Q: The target is an Arm DNA-binding domain-containing protein from Bacteroidales.

Target sequence: MEKINLYVAVEQMKRITISRGTFSIKFRKWNRQTRDGGDMVILTAARLRKKATDESIENSSYKLFLTDTTTGRPLNCWECLVMEFNGKRITI

Starting nanobody, numbered sequentially along the chain: EVQLVESGGGVVQPGGSLRLSCAASGFTISRYVLYWYRQAAGIERELIASILIGGPTFYVDSVKGRFTISRDNSENTMYLQMNSLRAEDTGLYYCAALNMAALRQGNLGGASYWGQGTLVTVSS

A model of the two together, with the target as the first chain:
């Protein structure tokens, strides 16, 4: 599987979003109730979005704010838990 | 000089336990996302566990419930407690540290650090 650095992937997400495109992304979702890693989430056509005012940033960790364009649903994920971008494995 | 050094690897029977340590020097781990990766012979290195700055932990399904990642900021050390070990857990175990602030500034050469690995062999 081809690899991409996390910073480069996020820069590409920004460029794709500005050009009104979409990207695929796989990430792990944190489960607040069990306080451990949750299921793998796969979005086939996503864009970045602005943070909503009721969304918080915890502990200096960085989040990505996403729209799943297939459903219109907003999501967020920890940037450091992104696993794949456009079929490429994330590296750090 | 920045360094991560893994220790605690060894030979253990299936069902056994090991505790890996990852000692950091040249930086303080408190502001880093920390990871354990493993690499079986002939396979690419795979992420198995991570611990975020605030304490949330994440595990791949193959180790969830058996492995526990933790950090001790006062000892500048990360740990991996491995229980119920299986033959497929055999491999080189690497720790890694990621500075999200440095990554976000585009400082790719200074954003992440890796250890050299410690060997875990699970055999009957």
């Amino acid at each position: 599987m081809e690899k991409i650095n996390l910073y480069v992937a996020v820069e590409q997400m920004k460029r794709i979003t500005i050009s009104r495109g979409t990207f695929s992304i796989k990430f792990r979702k944190w489960n607040r109730q069990t306080r451990d890693g949750g299921d793998m989430v796969i979005l086939t056509a996503a864009r970045l979005r602005k943070k909503a005012t009721d969304e918080s940033i915890e502990n200096s960790s960085y989040k990505l704010f996403l729209t799943d364009t297939t459903t219109g649903r907003p999501l967020n994920c920890w940037e450091c838990l992104v696993m794949e971008f456009n079929g490429k494995r994330i590296t750090i | 000089e920045v360094q991560l050094v893994e220790s605690g690897g060894g030979v253990v029977q299936p069902g056994g336990s090991l505790r890996l340590s990852c000692a950091a020097s040249g930086f303080t781990i408190s502001r880093y996302v920390l990871y354990w990766y493993r690499q079986a012979a002939g396979i690419e290195r795979e992420l198995i566990a991570s611990i975020l700055i605030g304490g949330p932990t994440f595990y791949v399904d193959s180790v969830k419930g058996r492995f526990t990642i933790s950090r001790d900021n006062s000892e500048n050390t990360m740990y991996l407690q491995m229980n119920s070990l299986r033959a497929e857990d055999t491999g080189l175990y690497y720790c890694a540290a990621l500075n999200m602030a440095a990554l976000r500034q585009g400082n790719l050469g200074g954003a992440s650090y890796w250890g050299q690995g410690t060997l875990v062999t699970v055999s009957s």

A: All structures and outcomes here are computed predictions, with no laboratory measurement behind them.

Q: What happens with L103→V and L108→W in the binder's CDR3?

A: The pair is predicted to diminish binding. L103 lies against target L6 and Y7, whereas the shorter valine reaches only Y7. Tryptophan at 108 keeps target Y7 but exchanges N5 for E11. Farther away, binder E44 loses its salt bridge to target R89, amid other gains and losses. The starting design remains the parent sequence.

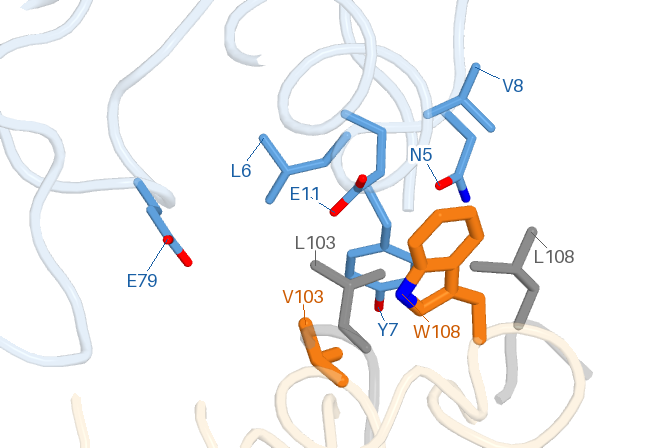
L103→V and L108→W near target N5, L6, Y7 and E11, with old side chains gray, new ones orange and target residues blue. Dashes in these pictures mark polar contacts in a single prediction; the description keeps to bonds found in a majority of the models.

Q: How about P56→W in CDR2 with L103→T?

A: This mutant is far less likely to bind, by the model. In the parent sequence, P56 rests on target W30, and L103 on the helical residues L6 and Y7. The mutant cannot be placed reliably, so its contacts are unknown. Added bulk at 56 or lost hydrophobic surface at 103 could be responsible.

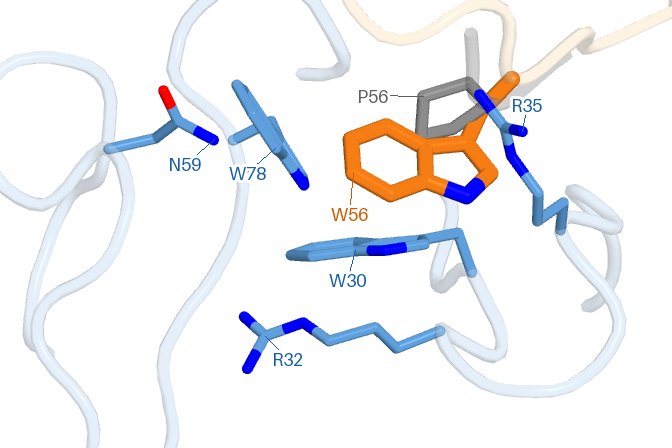
P56→W beside target W30, R32 and W78.

Q: And A101→R together with L103→W?

A: Affinity is expected to fall sharply. A101 only grazes target Y62, while L103 meets target L6 and Y7. Both replacements are much larger and may crowd the loop, though there is no dependable bound structure to confirm it.

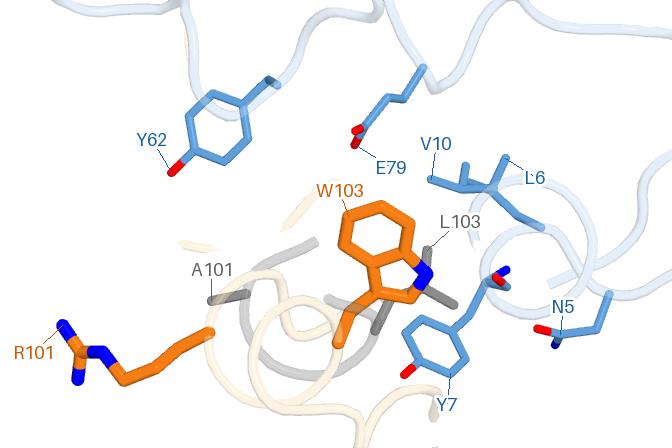
A101→R and L103→W with target L6, Y7 and Y62.

Q: What do R104→Q and G106→S do?

A: They give a much inferior mutant by the score, with an uncertain position on the target. R104 lies along target Y62 and forms a salt bridge with E79, which neutral glutamine cannot reproduce. G106 just brushes target Y7, but serine could restrict how the loop turns. Either change might matter.

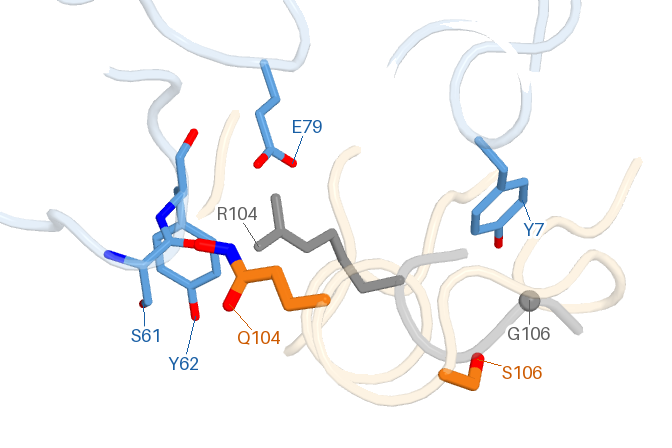
R104→Q and G106→S near target Y7, Y62 and E79.

Q: What about P56→I and T57→R, neighbors in CDR2?

A: These are predicted to boost binding, and the mutant becomes the parent sequence. Proline touches target W30, while isoleucine reaches both W30 and W78, plausibly a better hydrophobic match for those rings. Position 57 gives up its backbone hydrogen bond with target G37, and arginine only skims W30 and G37. Binder V60 also gains contact with target R28. Neither change can be credited alone.

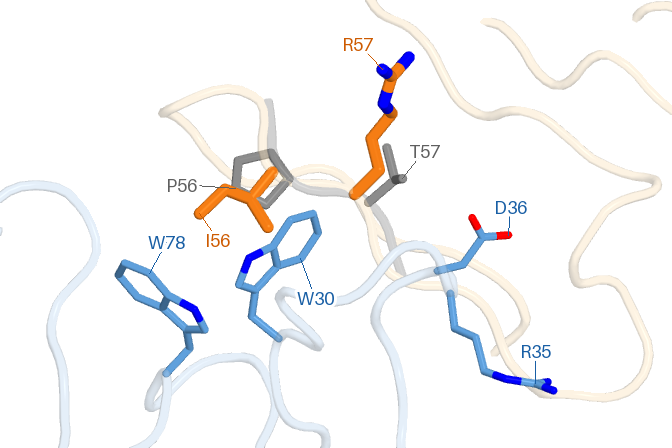
P56→I and T57→R with target W30, D36 and W78.

Q: On that background, how do R57→I and F58→L fare?

A: The mutant is superior by the score, so both changes join I56 in the parent sequence. I57, like arginine, makes only glancing contact with target W30. F58 spreads across target R28, K29, W30, G37, W78 and L81, while leucine settles on W30, G37 and G38. Elsewhere, binder I53 gains target W78 and binder K64 forms a salt bridge with target D36, although binder L52 leaves target C80. The loop may seat better overall despite the narrower footprint at 58.

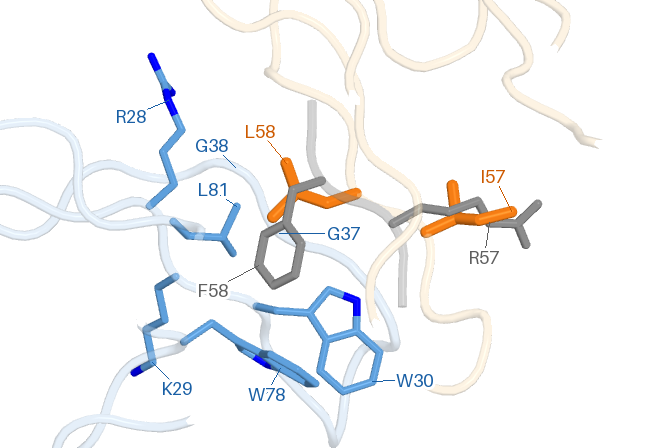
R57→I and F58→L among target R28, W30, G37, G38 and W78.

Q: What comes of Y35→W in CDR1 with I56→Y?

A: They are expected to reduce affinity greatly. Y35 hydrogen-bonds to the backbone of target C80 and leans on I92; tryptophan touches both but loses the bond. Tyrosine at 56 retains target W30 and W78 and adds a hydrogen bond to target E58. That gain may be outweighed around target C80, which also loses contact with binder M100.

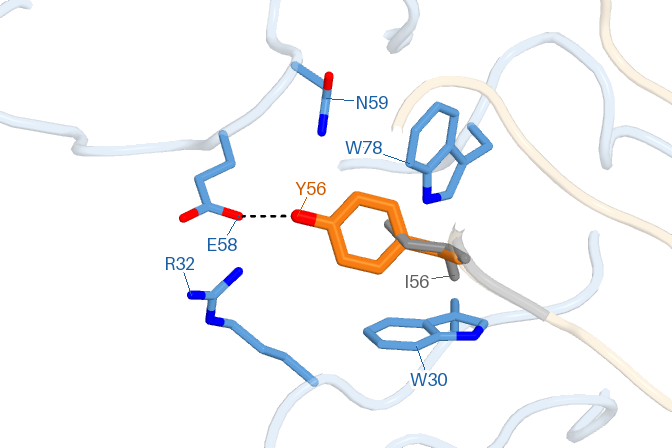
I56→Y beside target W30, E58 and W78.

Q: And R104→H with S112→W?

A: Binding is predicted to diminish steeply, and no credible complex emerges. In the parent sequence, R104 bonds to the backbone of target S61 and pairs with E79, while S112 sits against target I92 and bonds to its backbone. Histidine is shorter than arginine and mostly neutral, and tryptophan is bulky and lacks serine's hydroxyl, so both anchors may suffer.

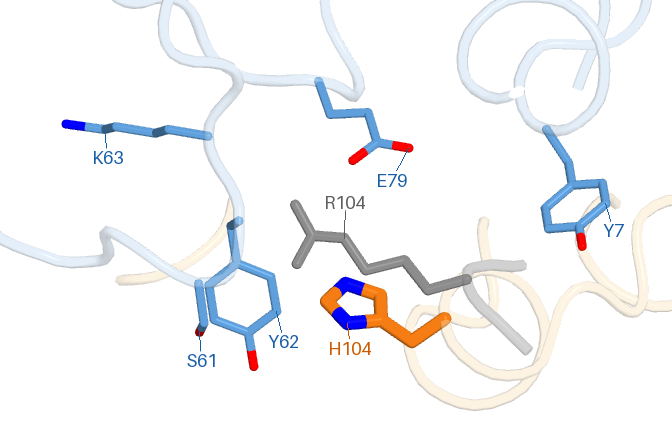
R104→H laid onto the earlier design's pose, near target S61, Y62 and E79.

Q: How does I57→T plus L108→D compare?

A: By the score, it is far inferior. Threonine recovers the backbone hydrogen bond with target G37, where isoleucine merely grazes W30. Aspartate keeps target Y7 but loses leucine's contact with N5, putting a charge beside an aromatic ring. Binder Y35 also loses its bond to target C80, and binder I53 leaves target W78. Those losses may cost more than the recovered bond provides.

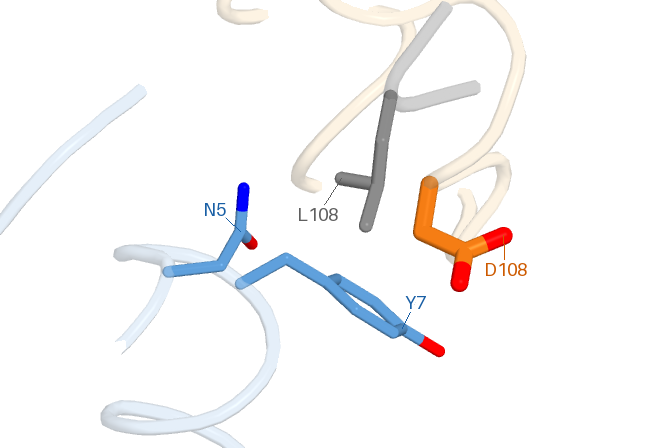
L108→D next to target N5 and Y7.

Q: What about L58→F with L108→P?

A: The model makes this mutant much less likely to bind. Phenylalanine keeps target G37 but trades W30 and G38 for R28 and L81. Proline holds target Y7, loses N5 and may strain CDR3. The contacts of binder I53 with target W78 and binder M100 with target C80 disappear too, suggesting that both loops fit less well.

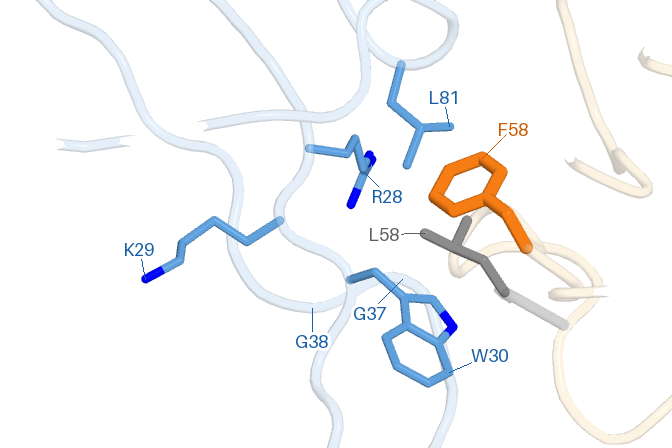
L58→F among target R28, W30, G37 and L81.

Q: What is the effect of I53→Y and S112→V?

A: A large reduction in affinity is expected. I53 nestles against target Y62 and W78, where tyrosine may be too big. Valine removes the hydroxyl from position 112, which bonds to the backbone of target I92. Both explanations are tentative, because the mutant has no trustworthy placement.

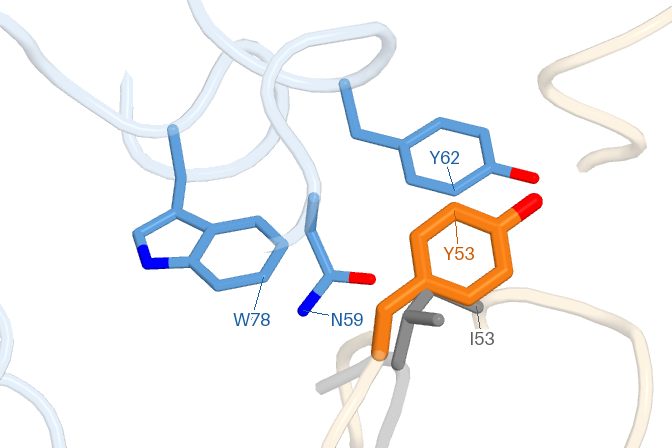
I53→Y beside target N59, Y62 and W78.

Q: And V33→I with L52→V?

A: These are predicted to diminish binding severely, leaving the bound arrangement unresolved. V33 contacts target C80, and L52 contacts target W78 and L81. Both replacements stay hydrophobic and differ by only one carbon, which suggests that this patch is sensitive to shape at one or both positions.

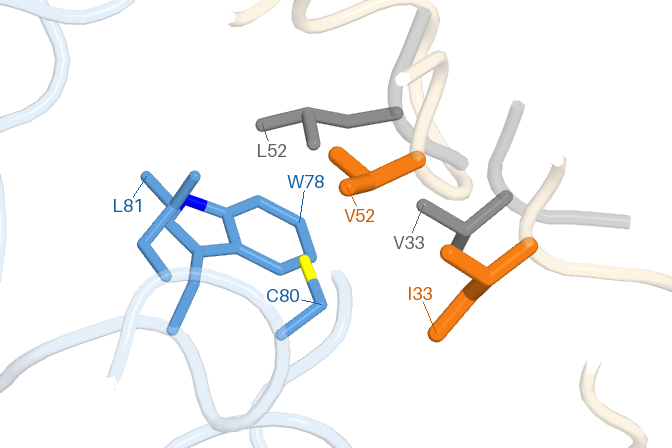
V33→I and L52→V with target W78, C80 and L81.

Q: How do L103→M and G106→D turn out?

A: The mutant is inferior by the score. Methionine keeps target L6 but exchanges Y7 for E79, while aspartate presses on the Y7 that glycine hardly reaches. Binder E44 gains contact with target R89. Leucine may be a better partner than a charged side chain for that tyrosine, or the loop may need glycine's flexibility.

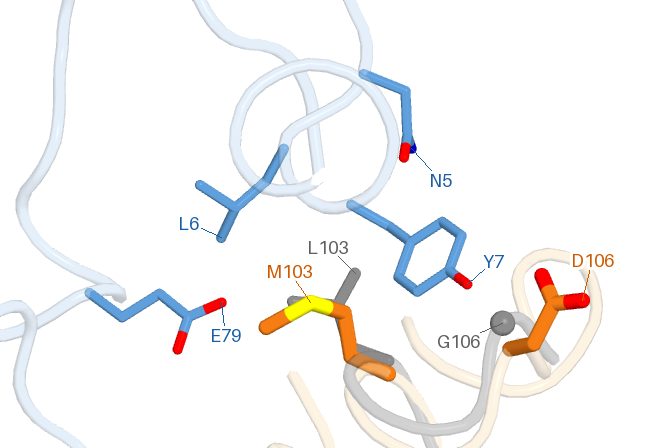
L103→M and G106→D near target L6, Y7 and E79.

Q: What happens with I53→S and R104→T?

A: Binding becomes far less likely, by the model, and the new contacts cannot be assigned. Serine offers little of the hydrophobic surface that I53 presents to target Y62 and W78. Threonine has neither the charge that R104 directs at target E79 nor its long reach toward S61. Either loss could explain the result.

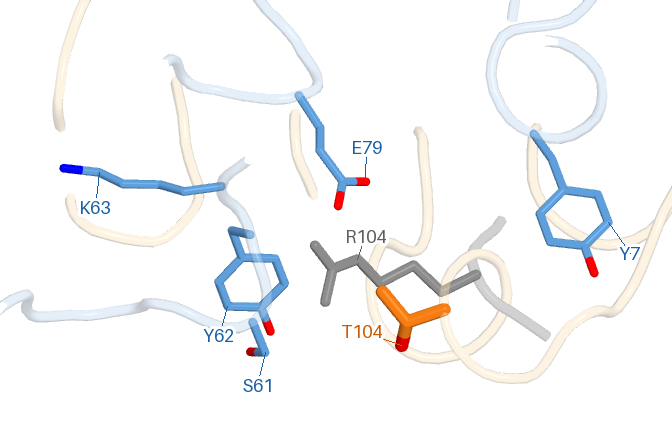
R104→T with target S61, Y62 and E79.

Q: What about I57→T combined with A101→R?

A: This combination is expected to reduce affinity substantially. Threonine again replaces a faint touch on target W30 with a backbone bond to G37, while neither residue at 101 holds a lasting contact. Binder I53 loses target W78, and binder K64 loses its salt bridge to target D36. These losses may dominate, even though binder D61 is no longer close to the similarly charged target D39.

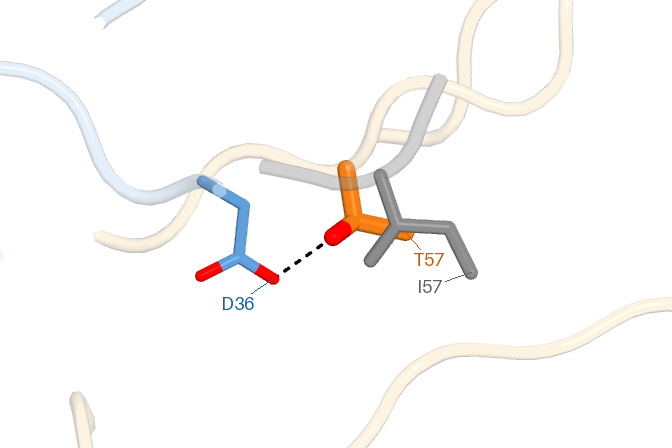
I57→T near target D36.

Q: And L52→H with L98→I?

A: The score ranks this mutant as greatly inferior, and its binding geometry is uncertain. Histidine brings a polar ring to the spot where L52 meets target W78 and L81. Isoleucine shifts the side-chain branch where L98 meets target I92. Either could spoil a close hydrophobic fit.

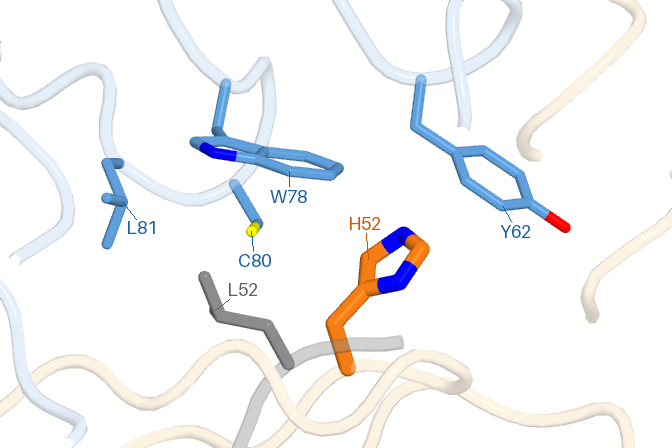
L52→H among target Y62, W78, C80 and L81.

Q: What do A102→L and A111→S do in CDR3?

A: They are expected to enhance affinity, and both enter the parent sequence. Neither position touches the target consistently, before or after, so the contacts do not explain the gain. An effect on loop shape is possible but speculative.

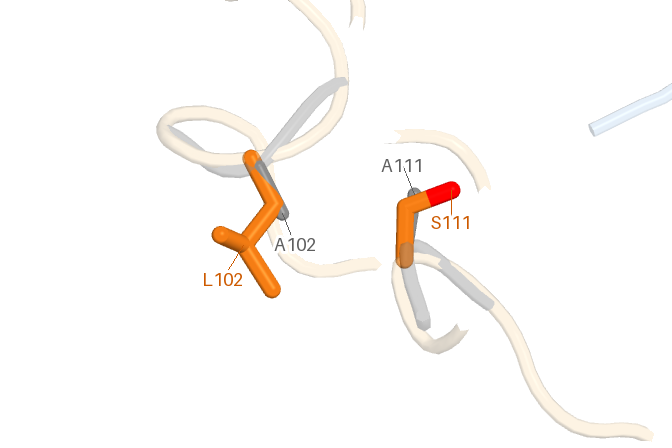
A102→L and A111→S, with no target residue close enough to be drawn.

Q: How do I57→T and L58→F fare on that parent sequence?

A: Restoring these starting residues is predicted to diminish binding markedly. Position 57 shifts its light touch from target W30 to G37. Phenylalanine keeps target W30 and G37, drops G38 and adds K29, W78 and L81. However, binder I53 moves from target Y62 and W78 to S60, and binder K64 loses its salt bridge to target D36. Broader contact at 58 may come at the expense of nearby residues.

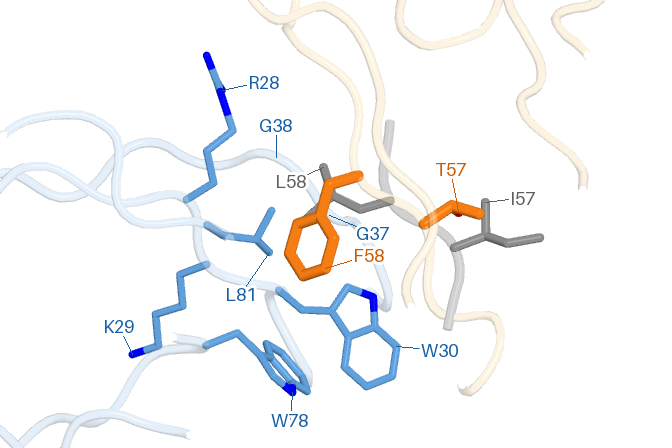
I57→T and L58→F with target K29, W30, G37, W78 and L81.

Q: Which design is best overall?

A: It is the one carrying P56→I, T57→I, F58→L, A102→L and A111→S. It is far superior to the start by the score, and its interface is predicted with confidence.

Final sequence: EVQLVESGGGVVQPGGSLRLSCAASGFTISRYVLYWYRQAAGIERELIASILIGGIILYVDSVKGRFTISRDNSENTMYLQMNSLRAEDTGLYYCAALNMALLRQGNLGGSSYWGQGTLVTVSS

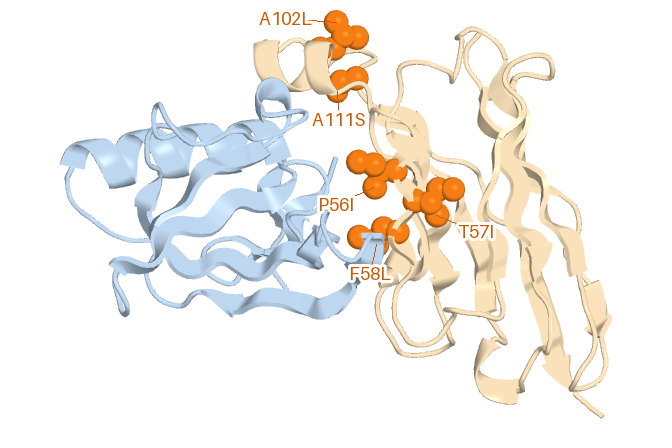
The whole final complex, with the target pale blue, the binder pale orange and side chains that differ from the start as orange spheres.

Q: What does this target want from a binder?

A: The predictions favor medium-sized aliphatic side chains in CDR2. Binder L52, I53, I56 and L58 cover target W30, Y62, W78 and L81, with I57 alongside. Binder V33 and M100 meet target C80, while L103 and L108 cover the target helix around Y7. Target I92 is held by binder Y35, L98, S112 and W114.

The favored polar contacts are hydrogen bonds from binder Y35 and S112 to the target backbone, plus salt bridges from binder R104, K64 and E44 to target E79, D36 and R89, respectively. Binder L102 and S111 are favored as a pair without steady contact.

The predictions argue against aromatic replacements in CDR2, returning to threonine at 57, removing the charge at 104 or the hydroxyls at 35 and 112, and replacing the leucines at 52, 103 and 108. Because the changes come in pairs, each single-position preference is an inference. Overall, the model favors a close hydrophobic fit that preserves these polar anchors over extra bulk or an added hydrogen bond.